The target is L-rhamnose mutarotase from Sphingomonas.

Target sequence: MTRALFALDLDNDPELIAAYEARHAPGSVWPEIVHDIRQRGYREMEIWRVANRLVMLAEIVPEGLTPSAPELQPIIDQWESEMDAYQRPIASGSPKWLPMTRIFALDEQPAA

Starting nanobody, numbered sequentially along its chain: EVQLVESGGGLVQAGGSLRLSCVASGITVELTVMAWYRQPPGNERDWVATILTDEITYADSVKGRFTVSRDNAKNTLYLQMNSLEPEDTATYYCWDFMRDIWGQGTLVTVSS

Computed backbone of the complex, before any changes:
Amino acid sequence: MTRALFALDLDNDPELIAAYEARHAPGSVWPEIVHDIRQRGYREMEIWRVANRLVMLAEIVPEGLTPSAPELQPIIDQWESEMDAYQRPIASGSPKWLPMTRIFALDEQPAA
Amino acid sequence: EVQLVESGGGLVQAGGSLRLSCVASGITVELTVMAWYRQPPGNERDWVATILTDEITYADSVKGRFTVSRDNAKNTLYLQMNSLEPEDTATYYCWDFMRDIWGQGTLVTVSS
Repeated sequence: MTRALFALDLDNDPELIAAYEARHAPGSVWPEIVHDIRQRGYREMEIWRVANRLVMLAEIVPEGLTPSAPELQPIIDQWESEMDAYQRPIASGSPKWLPMTRIFALDEQPAA
Repeated sequence: EVQLVESGGGLVQAGGSLRLSCVASGITVELTVMAWYRQPPGNERDWVATILTDEITYADSVKGRFTVSRDNAKNTLYLQMNSLEPEDTATYYCWDFMRDIWGQGTLVTVSS
């Protein structure tokens, strides 16, 4: 089990930010998308926001990572296309959600 | 166009070493979750290792013998394989988990 953090920006528009949050309220995410997330190897997933910046905190199973089922791809594509209206990817040439680098860990510091 | 191209496979004696390369284009290996898989002849693909930013996780069967590294300037992922055993004979693949894109594979044959 590995903790992973990812970043993604939203368009800095309060109405779009509110709509994005509504799309992720309990029961609002399409069941097929939730199923795909679990099948791909995510055990836990949370999305946090400050201003227009999102951070996804996930627990992943590195030995259990799998491709999406091919039959789910059309609905995944549609969900992602709808999310494009809200999201502003931080970097081109990569996935929307960028893995973050941990730059400090208290447990790796000398005892004080 | 996104491509992953593995190379460095070949025939090697048991106890020997090989270094595999996975050269990427159209994606940035540093900005995604990459993995090595292998497919022994007549068998399913088996997980070898995952690299997520600065964390690398290995399958028990290769831990201590195989090392993953990344050269960001060359956009290349490496698999250094030491103390090779006949059971390591397989086609080795690199995989971009986030985009679900596989390389073509490179064959490693370990003779006894």

All structures and binding effects described here are computed, and however plausible they look, none has been measured.

## Candidate 1

The binder with T28I and L52Y is predicted to bind the target more avidly than the starting design. In CDR1, T28 only grazes target G93, whereas I28 forms a backbone-to-backbone hydrogen bond with it. In CDR2, L52 rests against target A4 alone. The larger Y52 also reaches F6 and P99 and hydrogen-bonds to the backbone of L5 and M100, as suits a ring with a polar tip. Either edit could account for the gain, and both are carried forward.

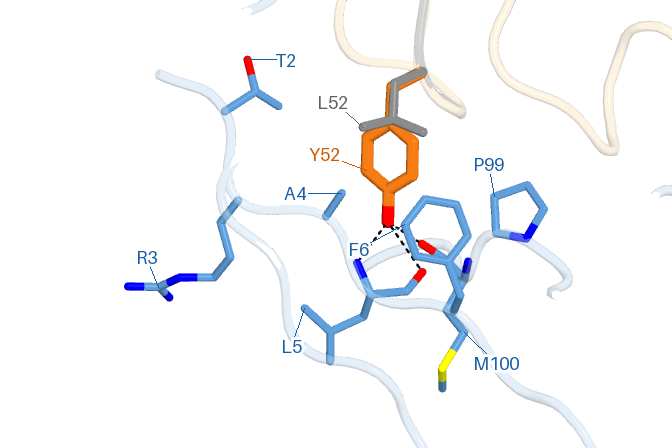
L52Y near target A4, L5, F6, P99 and M100, with the old side chain in gray, the new one in orange and the target's residues in blue. Each close-up shows one of several predicted models, with close polar atoms joined by dashes; the description keeps to bonds found in a majority of the models.

## Candidate 2

With Y52I in place, predicted binding stays level. Isoleucine gives up the tyrosine's hydrogen bonds and its contacts with target F6 and P99, keeping A4 and adding I60. A compact hydrophobic side chain apparently serves about as well here, so those hydrogen bonds may be worth little. The best design so far keeps Y52.

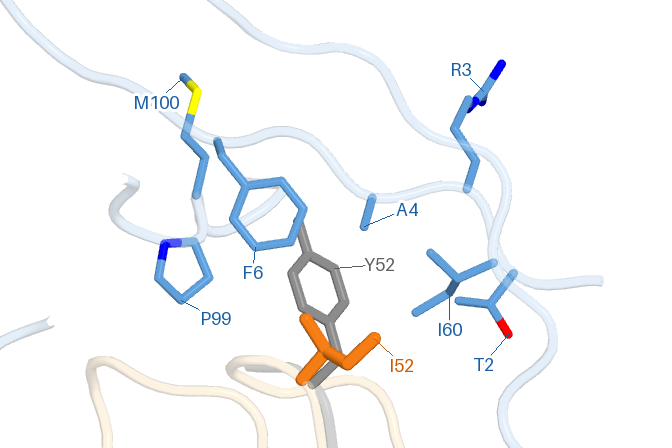
Y52I near target A4, F6, I60, P99 and M100.

## Candidate 3

Carrying T53A and E55I in CDR2, the design is predicted to be a weaker binder than the best design so far. T53 sits against target P99 and T101, while the shorter alanine only brushes M100 and T101. Position 55 is peripheral with either residue: glutamate skims target T2, R3 and R102, and isoleucine just T2. The lost packing at 53 is the likelier cause, though it is not tested alone. Neither edit is kept.

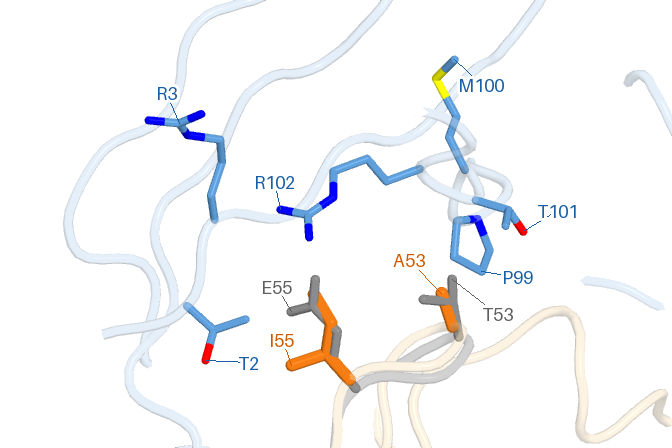
T53A and E55I near target T2, R3, P99, T101 and R102.

## Candidate 4

The computed outcome of T32F, V33Y and W95V is a large loss of binding, with no reliable placement on the target. In the best design so far, CDR1 residues T32 and V33 meet target P95 and F6, and W95 in CDR3 covers target L65, T66 and P67. Two new rings may crowd the first site while valine leaves the second underfilled, but the effects cannot be separated. All three edits are dropped.

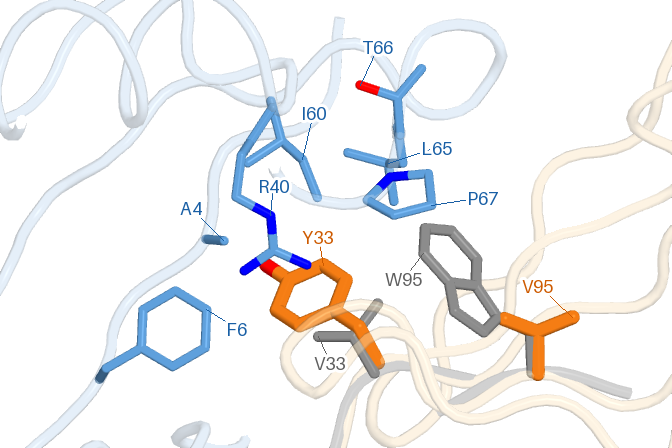
V33Y and W95V laid onto the earlier design's pose, near target F6, L65, T66 and P67.

## Candidate 5

With E55I, T57M and F97V, the binder is predicted to rank above the best design so far. I55 again just skims target T2. In CDR2, T57 touches target P62, whereas M57 lies against T2. In CDR3, V97 keeps target L65 but loses the phenylalanine's packing with R40 and Y42, along with a backbone hydrogen bond to R40.

The framework contacts shift too: binder W47 gains target G64, and binder W102 gains P67. Meanwhile binder W47 and T50 lose their hydrogen bonds to the backbone of target P62, and T50 stops packing there. The binder may be settling differently against this loop, but the contacts do not single out a helpful edit. All three are carried forward.

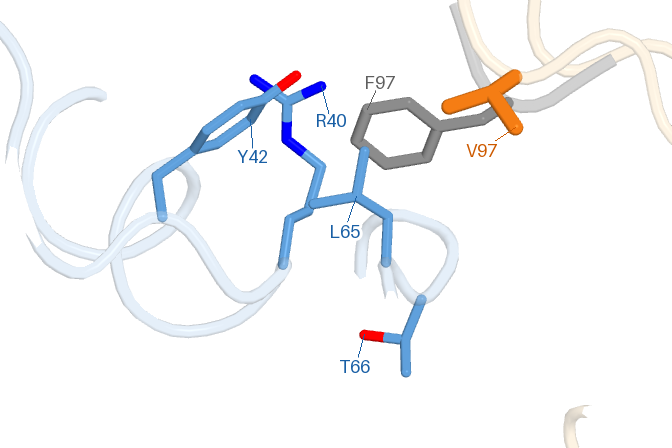
F97V near target R40, Y42 and L65.

## Candidate 6

Modelling I28E, L31I and D54W suggests much poorer binding, and no dependable pose emerges. Beforehand, I28 and D54 make only glancing contact with target G93 and T101 respectively, while L31 in CDR1 lies against target S94 and L98. The new charge, the shifted branch point or the bulky ring could each be responsible. The best design so far is unchanged.

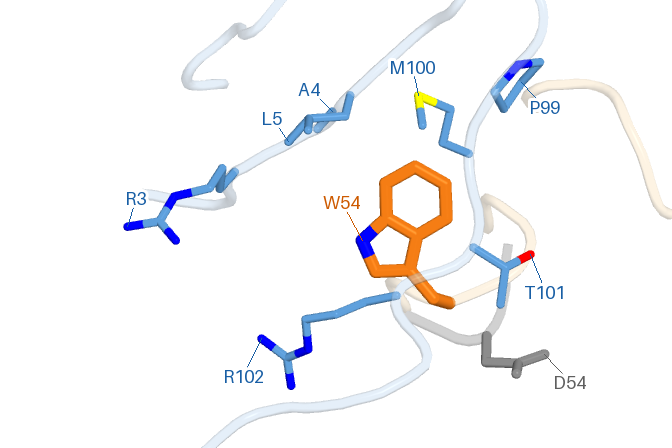
D54W laid onto the earlier design's pose, near target P99, M100, T101 and R102.

## Candidate 7

The binder with L31R is expected to bind far less avidly than the best design so far. Leucine's fit against target S94 and L98 gives way to a complex that cannot be modelled with confidence. A long, charged side chain may be a poorer partner for target L98, though without a pose the cause is uncertain. L31 stays.

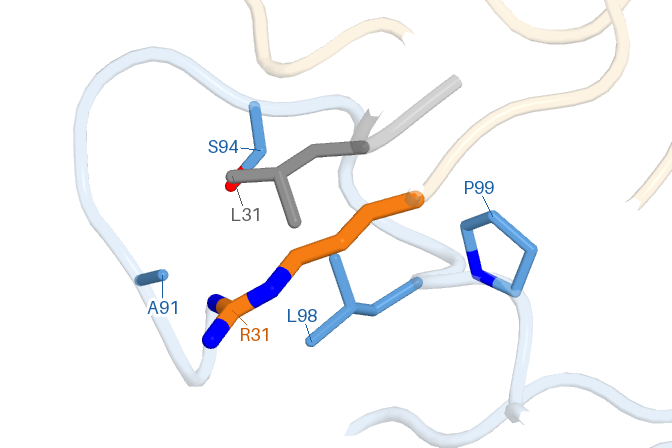
L31R near target S94, L98 and P99.

## Candidate 8

With W95F in place, predicted binding falls. Tryptophan spans target L65, T66 and P67, but the smaller ring reaches only P67. Binder V97 gains a backbone hydrogen bond to target R40, and binder D100 a salt bridge to it, without making up the difference. This loop seems to need tryptophan's broad surface, and W95 is retained.

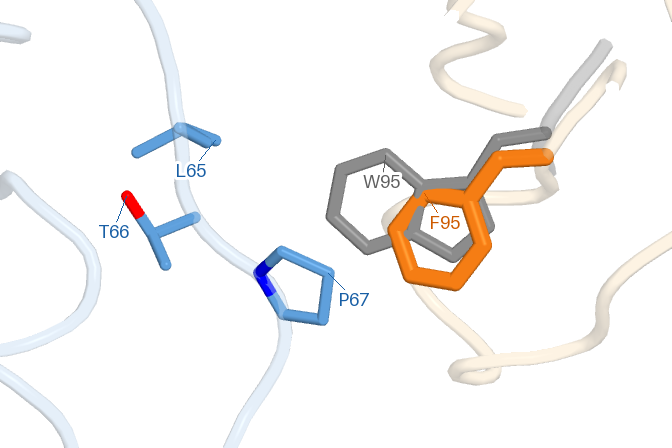
W95F near target L65, T66 and P67.

## Candidate 9

Carrying T32N, V97Y and R99N, the design is predicted to be a much weaker binder than the best design so far, with no trustworthy pose. The original T32 contacts target P95, and V97 contacts L65. R99 in CDR3 lies along target S94 and P95 and hydrogen-bonds to the backbone of G93 and S94. Asparagine may be too short to replace it, although the other edits could contribute. None is kept.

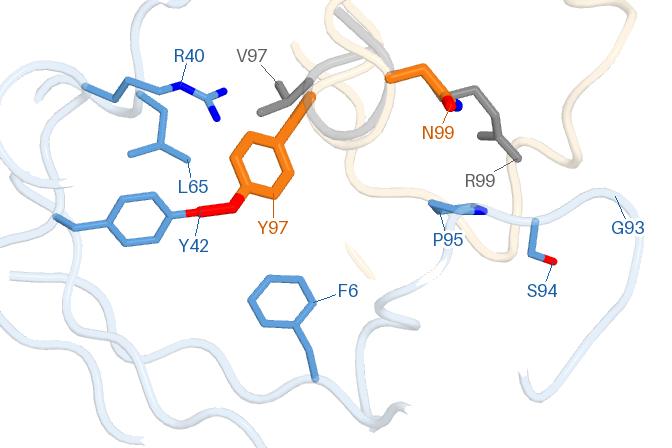
V97Y and R99N near target R40, Y42, L65, G93, S94 and P95.

## Candidate 10

The predicted outcome of T53K, W95M and M98V is a steep loss of binding, and the binder's position is unresolved. The edits disturb three patches at once: T53 on target P99 and T101, W95 on target L65 to P67, and M98 in CDR3 on target F6 and P95. Losing the tryptophan probably hurts, as it does in candidate 8, but the added charge at 53 and shorter reach at 98 may too. The edits are discarded.

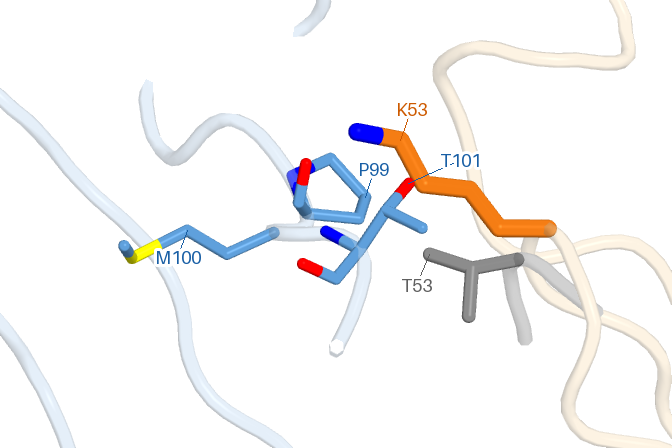
T53K laid onto the earlier design's pose, near target P99, M100 and T101.

## Candidate 11

With Y52I, the binder is predicted to rank above the best design so far. Isoleucine keeps only target A4, losing F6, P99 and the backbone hydrogen bonds to L5 and M100, while binder M57 gains contact with target P62.

The same edit is neutral in candidate 2, before I55, M57 and V97 are present. The smaller residue may now let CDR2 settle so that methionine fits better, a sign that an edit's value can depend on its neighbours. I52 is carried forward.

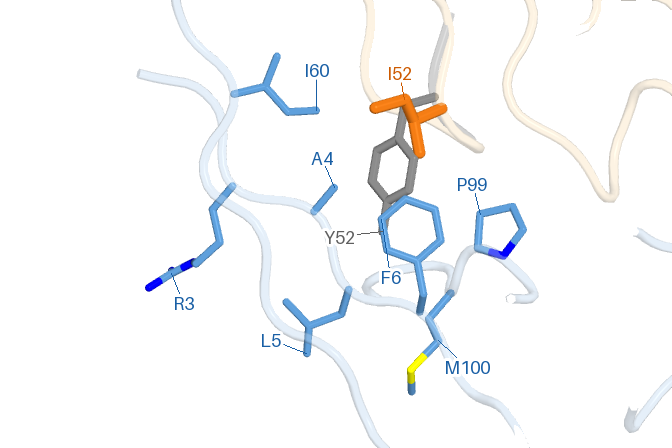
Y52I near target A4, L5, F6, P99 and M100.

## Candidate 12

Modelling D100V suggests much poorer binding. This CDR3 aspartate only grazes target P67 and Q73, and valine grazes P67, so direct contacts do not explain the drop. Nearby, binder M98 loses target F6 and binder R99 loses its packing with P95. The aspartate may help hold CDR3 in shape, and it stays.

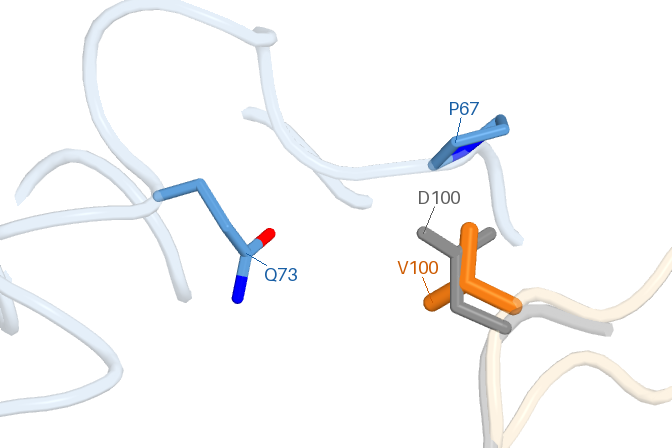
D100V near target P67 and Q73.

## Candidate 13

The binder with L31R and M98D is predicted to bind less avidly than the best design so far. Here R31 does find a place, keeping target S94 and L98 and adding a hydrogen bond to S94. M98 touches target F6, P95 and W97, while aspartate retains only P95, a plausible cost of putting a short, charged group against nonpolar rings.

Binder I52 gains target F6 and I55 gains A4. However, binder T32 loses target P95, T53 loses T101, and R99 loses its hydrogen bond to G93. The drop is smaller than for L31R alone in candidate 7, but the backgrounds differ, so M98D cannot be credited. Neither edit is kept.

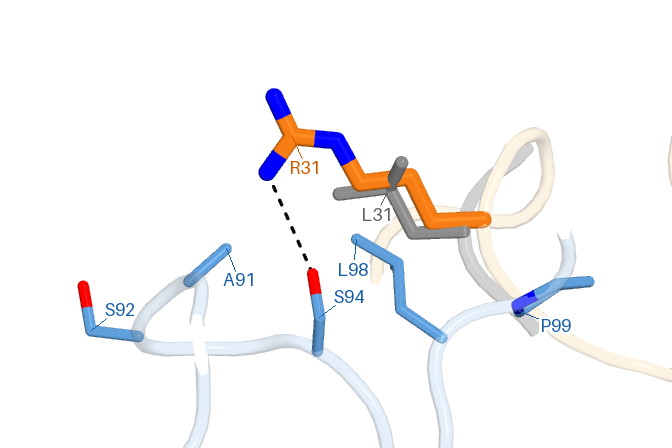
L31R near target S94, L98 and P99.

## Candidate 14

With M57S in place, predicted binding falls sharply. Methionine now bridges target T2, I60 and P62, whereas serine scarcely reaches T2. Binder W47 picks up target P62, but that does not compensate. A small polar residue appears to leave this largely hydrophobic patch uncovered, so M57 remains.

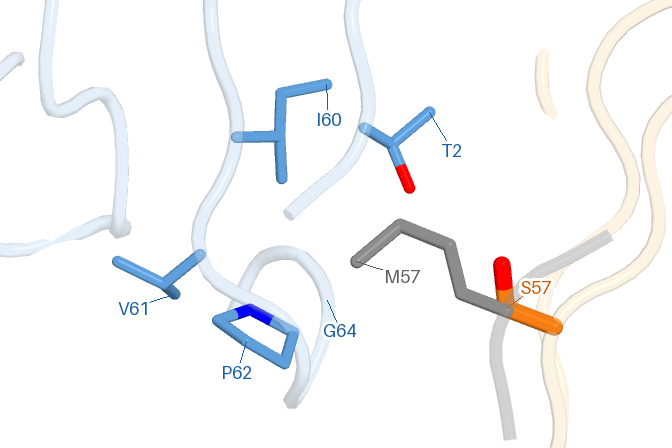
M57S near target T2, I60 and P62.

## Candidate 15

Carrying T53H, M57F and W95S, the design is predicted to be a far weaker binder than the best design so far, and no convincing complex forms. Serine cannot cover target L65 to P67 as W95 does, which may be enough to explain the loss. Rigid rings may also fit poorly where T53 meets target P99 and T101 and where M57 meets T2, I60 and P62. All three edits are set aside.

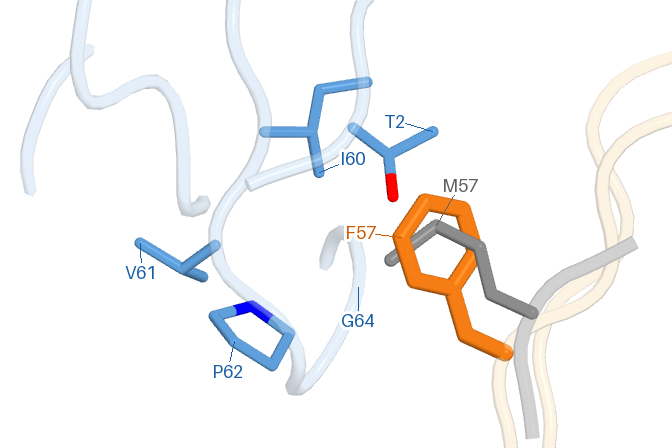
M57F near target T2, I60 and P62.

## Candidate 16

The computed outcome of V97F and R99K is a large loss of binding. F97 keeps target L65 and recovers its original packing with R40 and Y42 and its backbone hydrogen bond to R40. K99 makes no lasting target contact, giving up arginine's hold on G93, S94 and P95. Binder L31 also loses target L98, while I52 gains F6.

Lysine preserves the charge but lacks arginine's flat group of hydrogen-bond donors, making it the likelier cause, although F97 may also suit the current design poorly. Neither edit is kept.

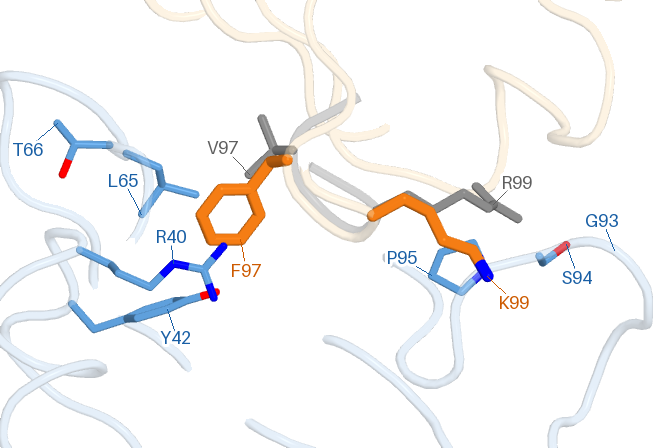
V97F and R99K near target R40, Y42, L65, G93, S94 and P95.

## What the target wants

The best design overall is candidate 11, which differs from the start by T28I, L52I, E55I, T57M and F97V. Its interface is modelled with confidence, and it is predicted to bind far better than the starting nanobody.

Final sequence: EVQLVESGGGLVQAGGSLRLSCVASGIIVELTVMAWYRQPPGNERDWVATIITDIIMYADSVKGRFTVSRDNAKNTLYLQMNSLEPEDTATYYCWDVMRDIWGQGTLVTVSS

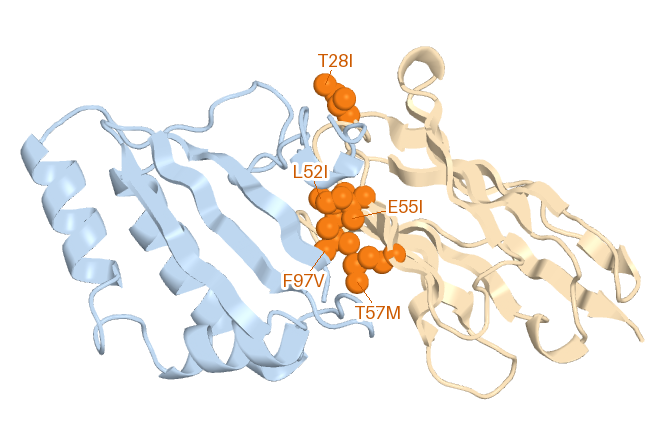
The whole final complex, with the target in pale blue, the binder in pale orange and the side chains that differ from the start as orange spheres.

The predictions favor hydrophobic coverage of the target's P62 to P67 loop and the neighbouring strands. The clearest preferences are a broad tryptophan at binder position 95, over target L65 to P67, and a long, flexible methionine at 57, across target T2, I60 and P62. Alongside that methionine, compact I52 against target A4 is preferred to tyrosine, and valine at 97 is enough to meet target L65. Framework residues Y37, W47 and W102 complete the hold on the loop, though they are never varied.

Along target G93 to T101, the predictions favor keeping leucine at binder position 31 and, on evidence from combined edits only, small threonines at 32 and 53, methionine at 98 and arginine at 99 for its hydrogen bonds to the target backbone. Binder V33 and M98 both cover target F6. Aspartate at binder position 100 is favored over valine despite its slight contact.

The changes to avoid are shrinking binder residue 95 or 57, putting arginine at 31, and probably putting a charge at 98 or replacing R99. Extra hydrogen bonds or salt bridges are no guarantee of better predicted binding, especially when they come at the expense of close packing.